The starting design was a 92-residue minibinder that laid its β-strands and neighbouring loops against its target, a Mor transcription activator family protein from Thermodesulfobacteriota. All structures and binding outcomes described here were predictions, with no measurements behind them.

Target sequence: MTKWHEYIKIEDLPEDYQLMAGSIGLENVIKLTNDLPKVYIYLKGADKLFLPAKRQYILDAFAQAGPDNKFRPRKVALETGLSVDYVYKLLNESSGPKPKQDEFNFD

Starting binder sequence: SKKRKKVKVEIVNEELFEKDEELQKLVEKIKELLEKGEFKKAVEELKKSKLGKYEPFPLRKEGDKVVLNILFVVDPEDDDKNIFIRMERDLN

Co-folded model of the target and the binder:
Amino acid sequence: MTKWHEYIKIEDLPEDYQLMAGSIGLENVIKLTNDLPKVYIYLKGADKLFLPAKRQYILDAFAQAGPDNKFRPRKVALETGLSVDYVYKLLNESSGPKPKQDEFNFD
Amino acid sequence: SKKRKKVKVEIVNEELFEKDEELQKLVEKIKELLEKGEFKKAVEELKKSKLGKYEPFPLRKEGDKVVLNILFVVDPEDDDKNIFIRMERDLN
Repeated sequence: MTKWHEYIKIEDLPEDYQLMAGSIGLENVIKLTNDLPKVYIYLKGADKLFLPAKRQYILDAFAQAGPDNKFRPRKVALETGLSVDYVYKLLNESSGPKPKQDEFNFD
Repeated sequence: SKKRKKVKVEIVNEELFEKDEELQKLVEKIKELLEKGEFKKAVEELKKSKLGKYEPFPLRKEGDKVVLNILFVVDPEDDDKNIFIRMERDLN
């Protein structure tokens, strides 16, 4: 925590930096400028960015389900922030990237 | 000409399953196809039925076994009323 940071006027920063300071705080903006100078980063929406992880979480929960560990569509929808309809759609999805592990080929 | 093998069937909410002849017929047909080693036909029959929810690639290898999991939704607003079928068959 550097005392000279207190002299930074947020309104003097470029507009993009003002938006970042409002979201994550000025100290974290300063940290980003020190850690990632002159780096172009396009920030995708969080839903798009983390959807593959959420899908895998749901599929693994389904694969591990049984009498002692029921699959709970409404619960996983709540945990992931996805709709229950999407959870059901995922389970009937006719295509998508094949899993890289434990691929079963019959013929 | 694959060897016939027994299929282990585990049922969640068996009481509800026993009241639904359509689901019973489907599960028995899929079980018989899996027992005969007709894996492609089992998946085709499941998809043709338009019943149940399953993984995008419904047959999963777990060690020396093939596993098929099917969810039948009875009440979309109550997770505890769903019928879940797990079928396992040895590959050897």

At the centre of the interface, binder Asn69 hydrogen-bonded to the backbone of target Phe62 and Ala63, near the end of a helix, while binder Leu71 and Phe84 rested against target Phe62 and Phe71. On one flank, the binder loop carrying Asp79 and Asp80 met the basic target stretch from Arg72 to Lys75. Elsewhere, Phe104 and Phe106 in the target's tail lay in a hydrophobic patch formed by binder Phe39, Val43, Leu59, Val66 and Leu91. Each variant was compared with its parent, the best design up to that point.

Changing binder arginine 60 to glutamine was predicted to weaken binding. Arg60, on the second strand, had leaned on target Ala63. The variant could not be placed on the target with confidence, so the glutamine's contacts were unknown. The arginine's reach or positive charge may have mattered, and the starting design remained the parent.

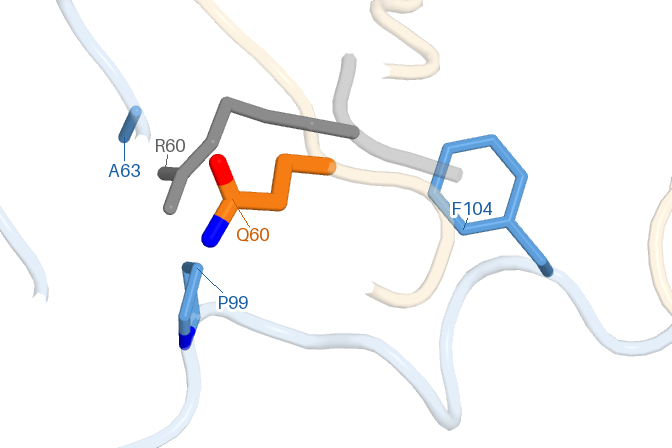
Arginine 60 to glutamine, with the old side chain in gray, the new one in orange, and target Ala63, Pro99 and Phe104 in blue. Each close-up shows one of several predicted models, with close polar atoms joined by dashes; the text follows the consensus of the predictions, so the two can differ.

The substitution of aspartate 79 to glutamate was predicted to strengthen binding greatly, and this variant became the parent. Like the aspartate, the longer loop residue lay against target Arg72, Pro73 and Arg74 and hydrogen-bonded to the Arg74 backbone. Its bond to the target Lys75 backbone disappeared, as did the salt bridge from binder Asp80 to target Arg72. Farther away, binder Arg60 gained a salt bridge with target Asp60 and a hydrogen bond to the backbone of target Leu59, and binder Lys53 reached target Asn92. The extra methylene may have kept an acid beside the basic loop while letting the rest of the binder settle more favorably.

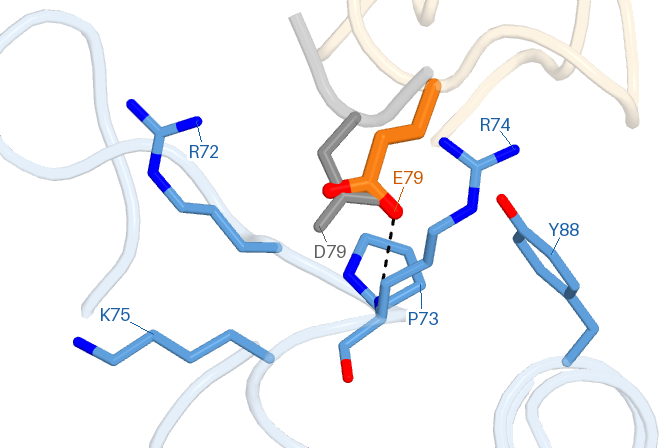
Aspartate 79 to glutamate, with target Arg72, Pro73, Arg74, Lys75 and Tyr88.

On that parent, proline 58 to valine strengthened predicted binding further. The proline, in the second strand, had made no lasting contact, whereas valine nestled against target Phe62, Ala63 and Lys98. The binder also shifted: its Tyr54 gained a hydrogen bond to target Asp85 and contact with Tyr88, its Val43 met target Pro97, and its Lys53 left target Tyr88, Leu91 and Asn92. Valine suits a β-strand better than proline and offers a branched nonpolar surface, so both backbone preference and packing plausibly contributed. The variant carrying Val58 and Glu79 became the parent.

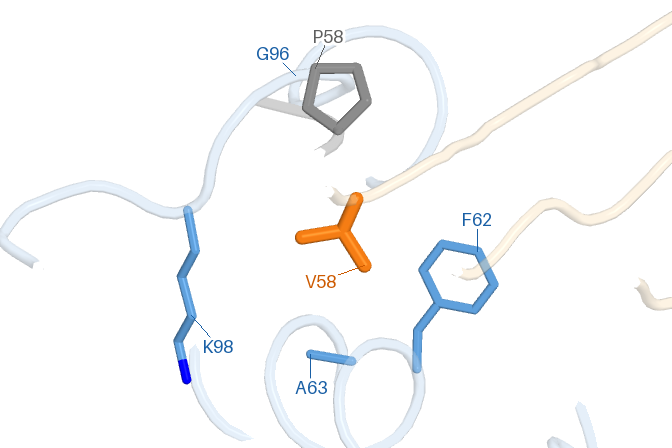
Proline 58 to valine, with target Phe62, Ala63, Gly96 and Lys98.

Predicted binding stayed about the same with proline 76 to alanine, and the parent was kept. Either residue in this binder loop rested on target Tyr88, suggesting that a small nonpolar group sufficed without the proline ring.

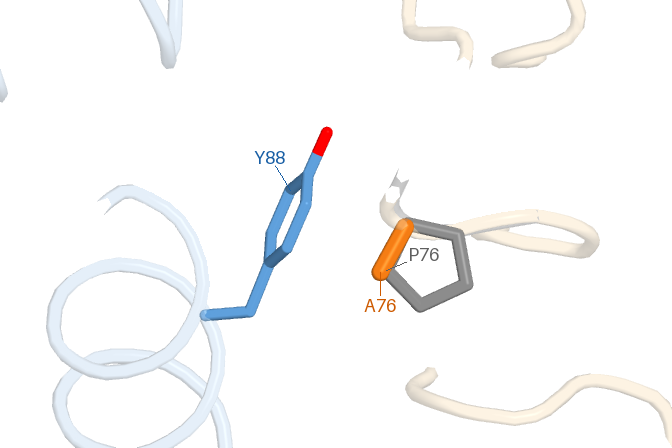
Proline 76 to alanine, beside target Tyr88.

Arginine 86 to lysine was predicted to make little difference and was not carried forward. From the binder's fourth strand, both side chains hydrogen-bonded to the backbone of target Ala65. Lysine's amine apparently served as well as arginine's guanidinium as the donor.

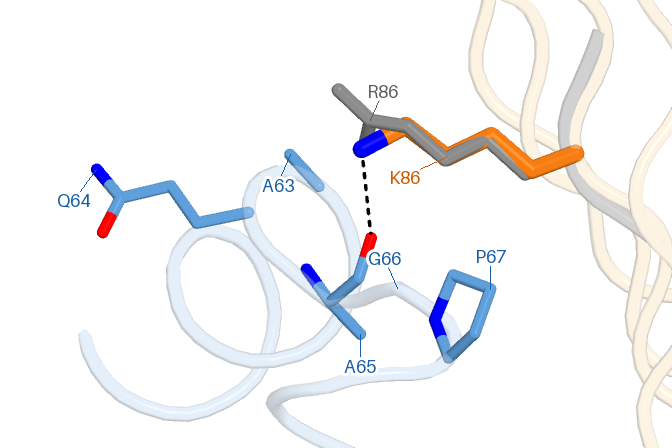
Arginine 86 to lysine, with the target stretch from Ala63 to Pro67.

Near the binder's N-terminus, lysine 2 to tyrosine left predicted binding essentially unchanged. Lysine had only grazed target Asp107, while tyrosine formed a hydrogen bond to the backbone of target Asn105. A bond between two probably mobile chain ends may have been worth little, and Lys2 stayed.

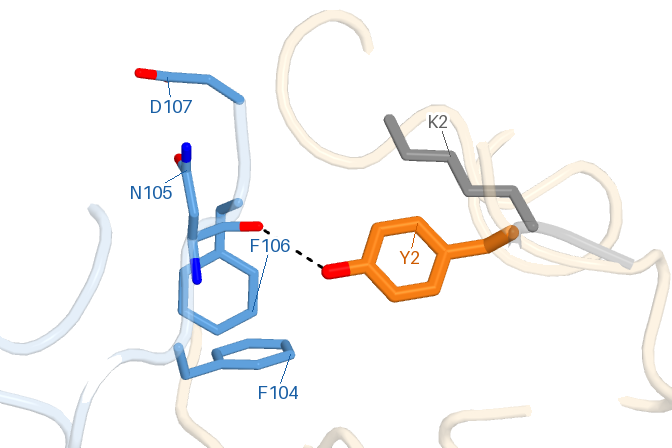
Lysine 2 to tyrosine, with target Phe104, Asn105, Phe106 and Asp107.

Reversing the charge there, lysine 2 to glutamate, was also predicted to be neutral and was set aside. The faint contact with target Asp107 gave way to no persistent contact at all. Any attraction between the lysine and the target's acidic end therefore seemed unimportant.

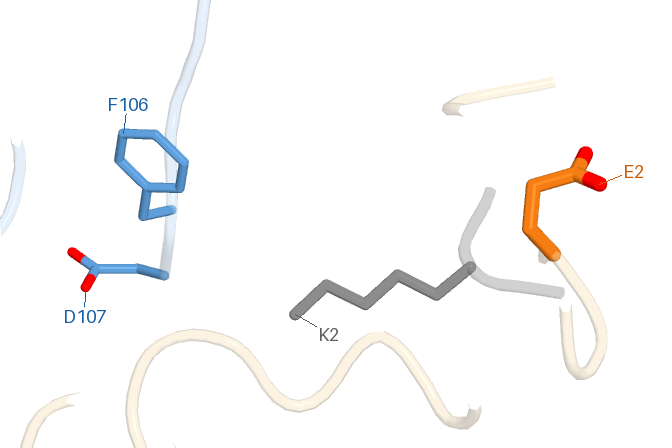
Lysine 2 to glutamate, with target Phe106 and Asp107.

Lysine 61 to arginine was predicted neither to strengthen nor to weaken binding appreciably. This second-strand position kept its backbone hydrogen bond to target Gln101, but the side chain exchanged contact with target Phe104 for packing and a salt bridge with target Glu103. The gain and loss may have cancelled, and the parent stood.

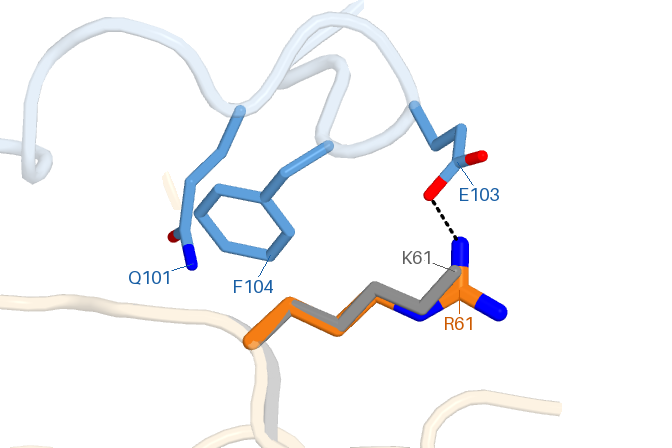
Lysine 61 to arginine, with target Gln101, Glu103 and Phe104.

With lysine 61 to asparagine, predicted binding again matched the parent's, and lysine was retained. The shorter, neutral residue still touched target Phe104 but lost the backbone hydrogen bond to target Gln101. Taken with the arginine variant, this suggested that neither contact was indispensable on its own.

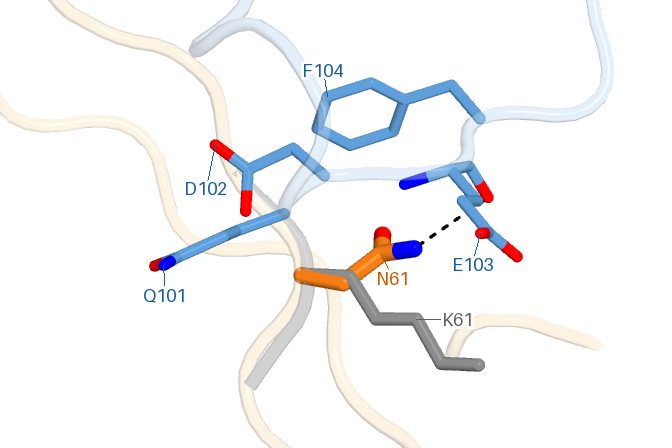
Lysine 61 to asparagine, with target Gln101, Asp102, Glu103 and Phe104.

Phenylalanine 84 to serine was predicted to weaken binding and was dropped. From the binder's fourth strand, the ring had covered target Phe62, Ala65 and Gly66, whereas serine held no stable contact with the target. A small polar side chain probably left this largely nonpolar surface poorly covered.

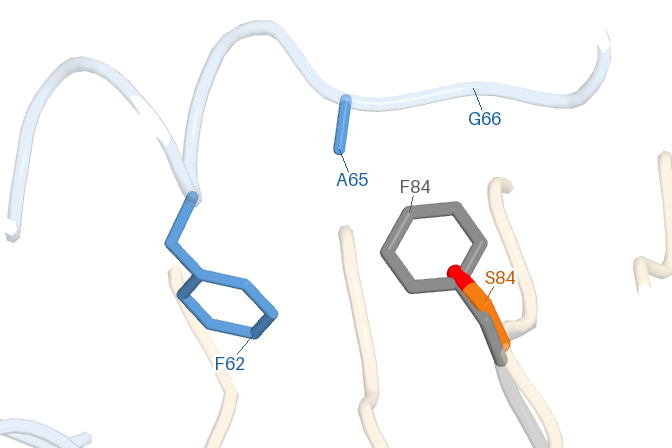
Phenylalanine 84 to serine, with target Phe62, Ala65 and Gly66.

No clear change in binding was predicted for arginine 86 to histidine, so arginine stayed. Histidine gave up the hydrogen bond to the target Ala65 backbone and instead lay against target Gly66 and Pro67. Ring packing on this loop may have compensated for the missing bond.

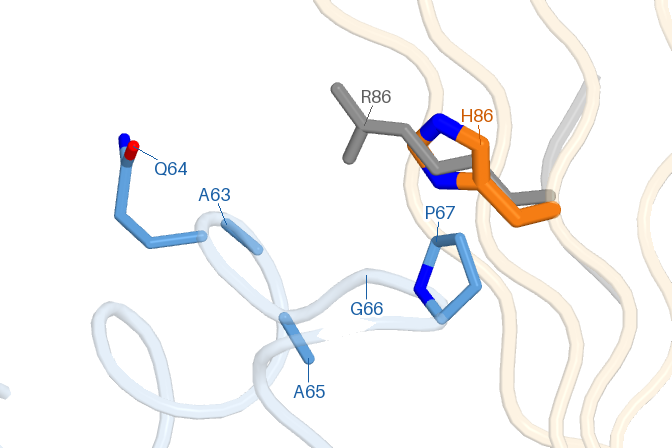
Arginine 86 to histidine, with target Ala63, Gln64, Ala65, Gly66 and Pro67.

In the binder's third helix, lysine 40 to methionine had little effect on predicted binding and was not adopted. Lysine had only brushed target Phe106 and Asp107, while methionine settled against target Pro97 and Phe106. Those nonpolar partners suited methionine, and the contacts did not explain the lack of benefit.

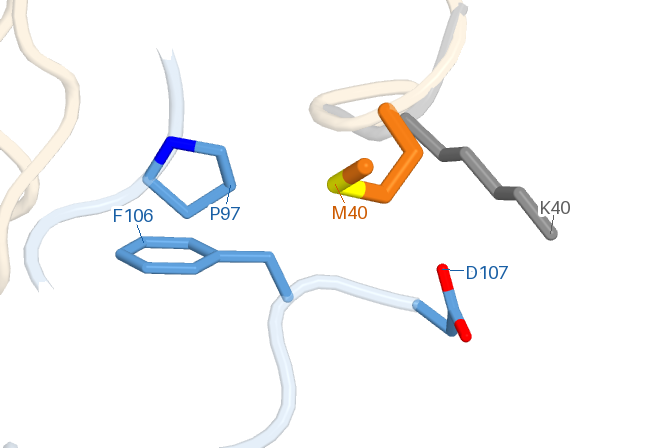
Lysine 40 to methionine, with target Pro97, Phe106 and Asp107.

The leucine 59 to valine variant was predicted to bind about as well as the parent, which was kept. The main-chain hydrogen bonds from this second-strand residue to target Gly96 and Lys98 survived, along with its contact with target Phe106. Valine also touched target Pro97, while binder Val43 lost that contact. The smaller side chain seemed to redistribute the packing without disturbing the backbone pairing.

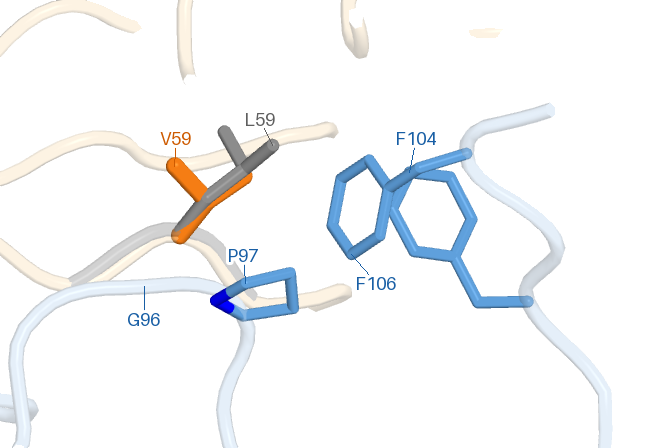
Leucine 59 to valine, with target Gly96, Pro97, Phe104 and Phe106.

Lysine 2 to tryptophan left predicted binding where it was and went no further. In place of the lysine's glancing contact with target Asp107, the large ring found no regular partner. Aromatic bulk alone was apparently not enough to engage the target's tail from here.

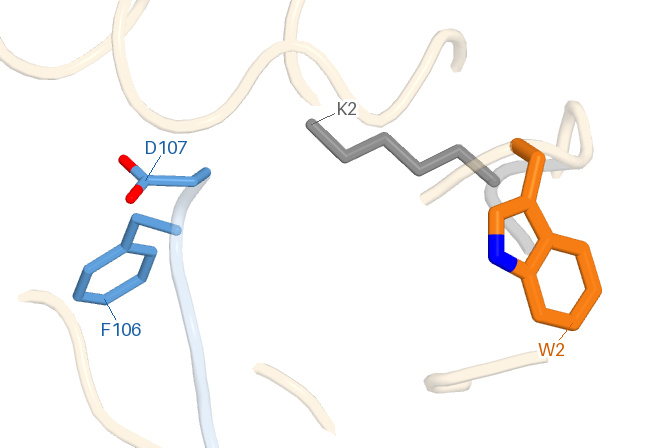
Lysine 2 to tryptophan, with target Phe106 and Asp107.

On the binder's first strand, glutamate 10 to phenylalanine was predicted to leave binding much the same, and glutamate remained. Both residues lay against target Pro67. Although aromatic rings often stack well on proline, this one reached no additional partner, which may explain the even result.

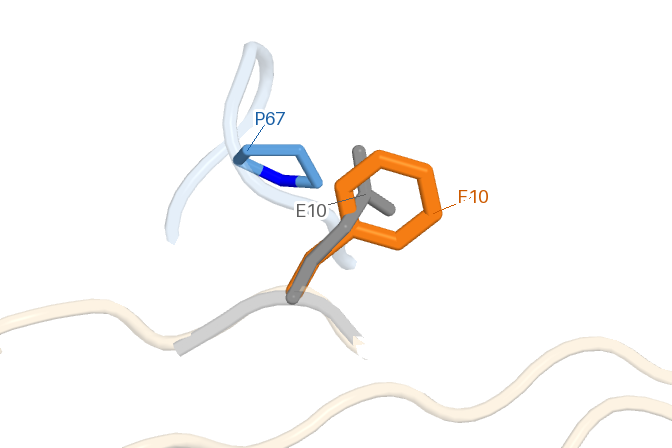
Glutamate 10 to phenylalanine, beside target Pro67.

Weaker binding was predicted for phenylalanine 84 to glutamate, so the phenylalanine stayed. Glutamate abandoned target Phe62, Ala65 and Gly66 for target Lys70 and Phe71, hydrogen-bonding to the Phe71 backbone. Binder Asn69 also lost its bond to the target Ala63 backbone. As with serine, the likely cost was removal of the ring from the central patch, which the new contacts did not appear to repay.

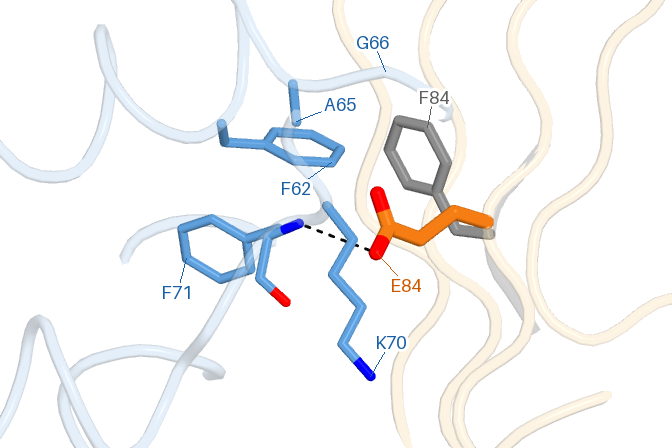
Phenylalanine 84 to glutamate, with target Phe62, Ala65, Gly66, Lys70 and Phe71.

Asparagine 69 to tyrosine was predicted to weaken binding severely and was rejected. From the binder's third strand, asparagine had hydrogen-bonded to the backbone of target Phe62, Ala63 and Ala65 while resting against Phe62. Tyrosine made none of those bonds and only leaned on Ala65. The losses spread: binder Val12 left target Lys70, and the hydrogen bonds from binder Lys61 to target Gln101 and from binder Arg86 to target Ala65 disappeared. A compact amide suits the exposed backbone at a helix end, and the bulky ring probably both broke that fit and displaced its surroundings.

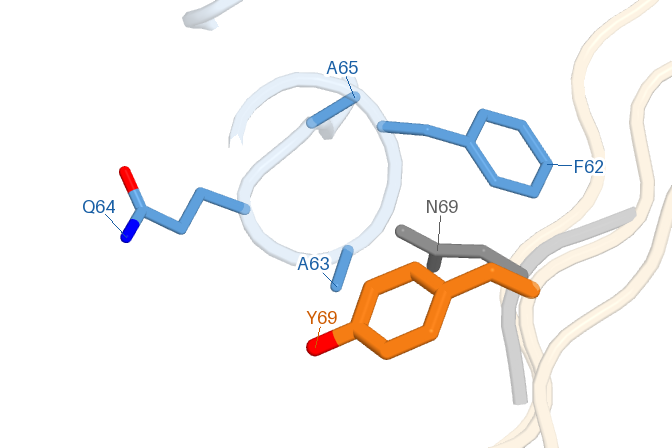
Asparagine 69 to tyrosine, with target Phe62, Ala63, Gln64 and Ala65.

Predicted binding held steady with glutamate 55 to leucine, and the parent was unchanged. This binder loop residue hydrogen-bonded to target Asn92 through its own backbone in both cases, which probably explained why an acidic and a hydrophobic side chain fared alike.

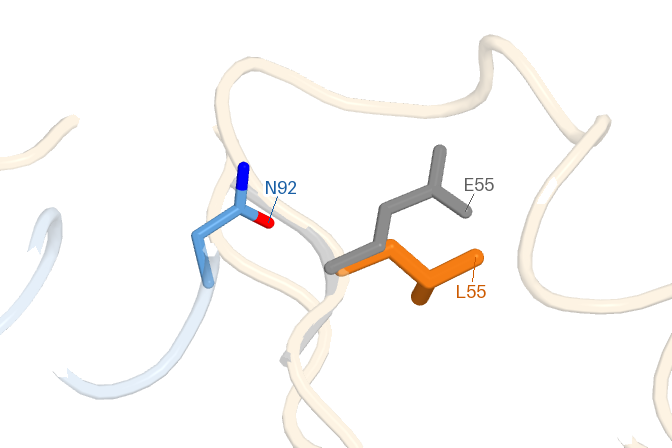
Glutamate 55 to leucine, beside target Asn92.

Glutamate 77 to aspartate made no appreciable difference to predicted binding and was not kept. Neither acid maintained contact with the target. Although the position shared a binder loop with Glu79, side-chain length seemed not to matter where there was no partner.

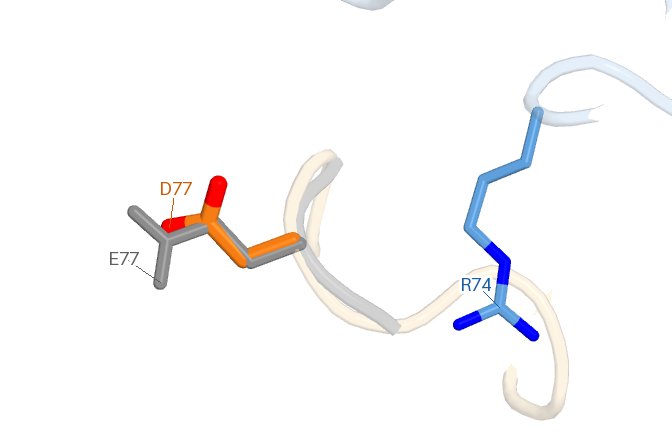
Glutamate 77 to aspartate, with target Arg74.

The best design overall carried two substitutions, aspartate 79 to glutamate and proline 58 to valine. It was predicted to bind far more strongly than the starting design, and its interface was modelled with confidence.

Final binder sequence: SKKRKKVKVEIVNEELFEKDEELQKLVEKIKELLEKGEFKKAVEELKKSKLGKYEPFVLRKEGDKVVLNILFVVDPEDEDKNIFIRMERDLN

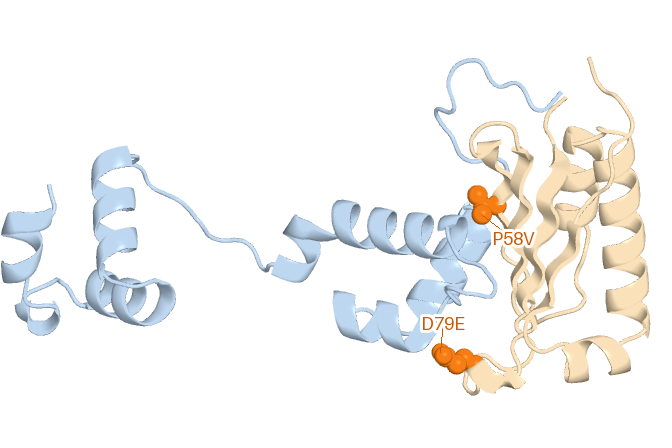
The whole final complex, with the target in pale blue, the binder in pale orange, and the substituted Val58 and Glu79 side chains as orange spheres.

Against this target, the predictions favored a binder that combined hydrogen bonding and nonpolar cover around target Phe62 to Gly66. That meant a compact amide at binder position 69 to meet the exposed backbone, an aromatic ring at 84, and a branched, strand-compatible hydrophobic residue at 58. They also favored glutamate over aspartate at binder position 79, beside target Arg72 to Arg74, and arginine over glutamine at 60, although that comparison was made only in the starting design. Around this core, the binder's second strand paired with the backbone of target Gly96 and Lys98, binder Phe39, Leu59, Val66 and Leu91 received the phenylalanines of the target's tail, and binder Tyr54 engaged target Asp85 and Tyr88. Of those supporting residues only Leu59 was varied, and it tolerated valine.

The changes to avoid, by these predictions, were a bulky ring at binder position 69, a small polar or acidic residue at 84, and the shorter, neutral glutamine at 60. Binder positions 2, 10, 40, 55, 61, 76, 77 and 86 accepted the substitutions tried without benefit, even when new contacts appeared. The predictions thus favored preserving Arg60, Asn69 and Phe84, together with Val58 and Glu79, over adding isolated contacts at those tolerant positions.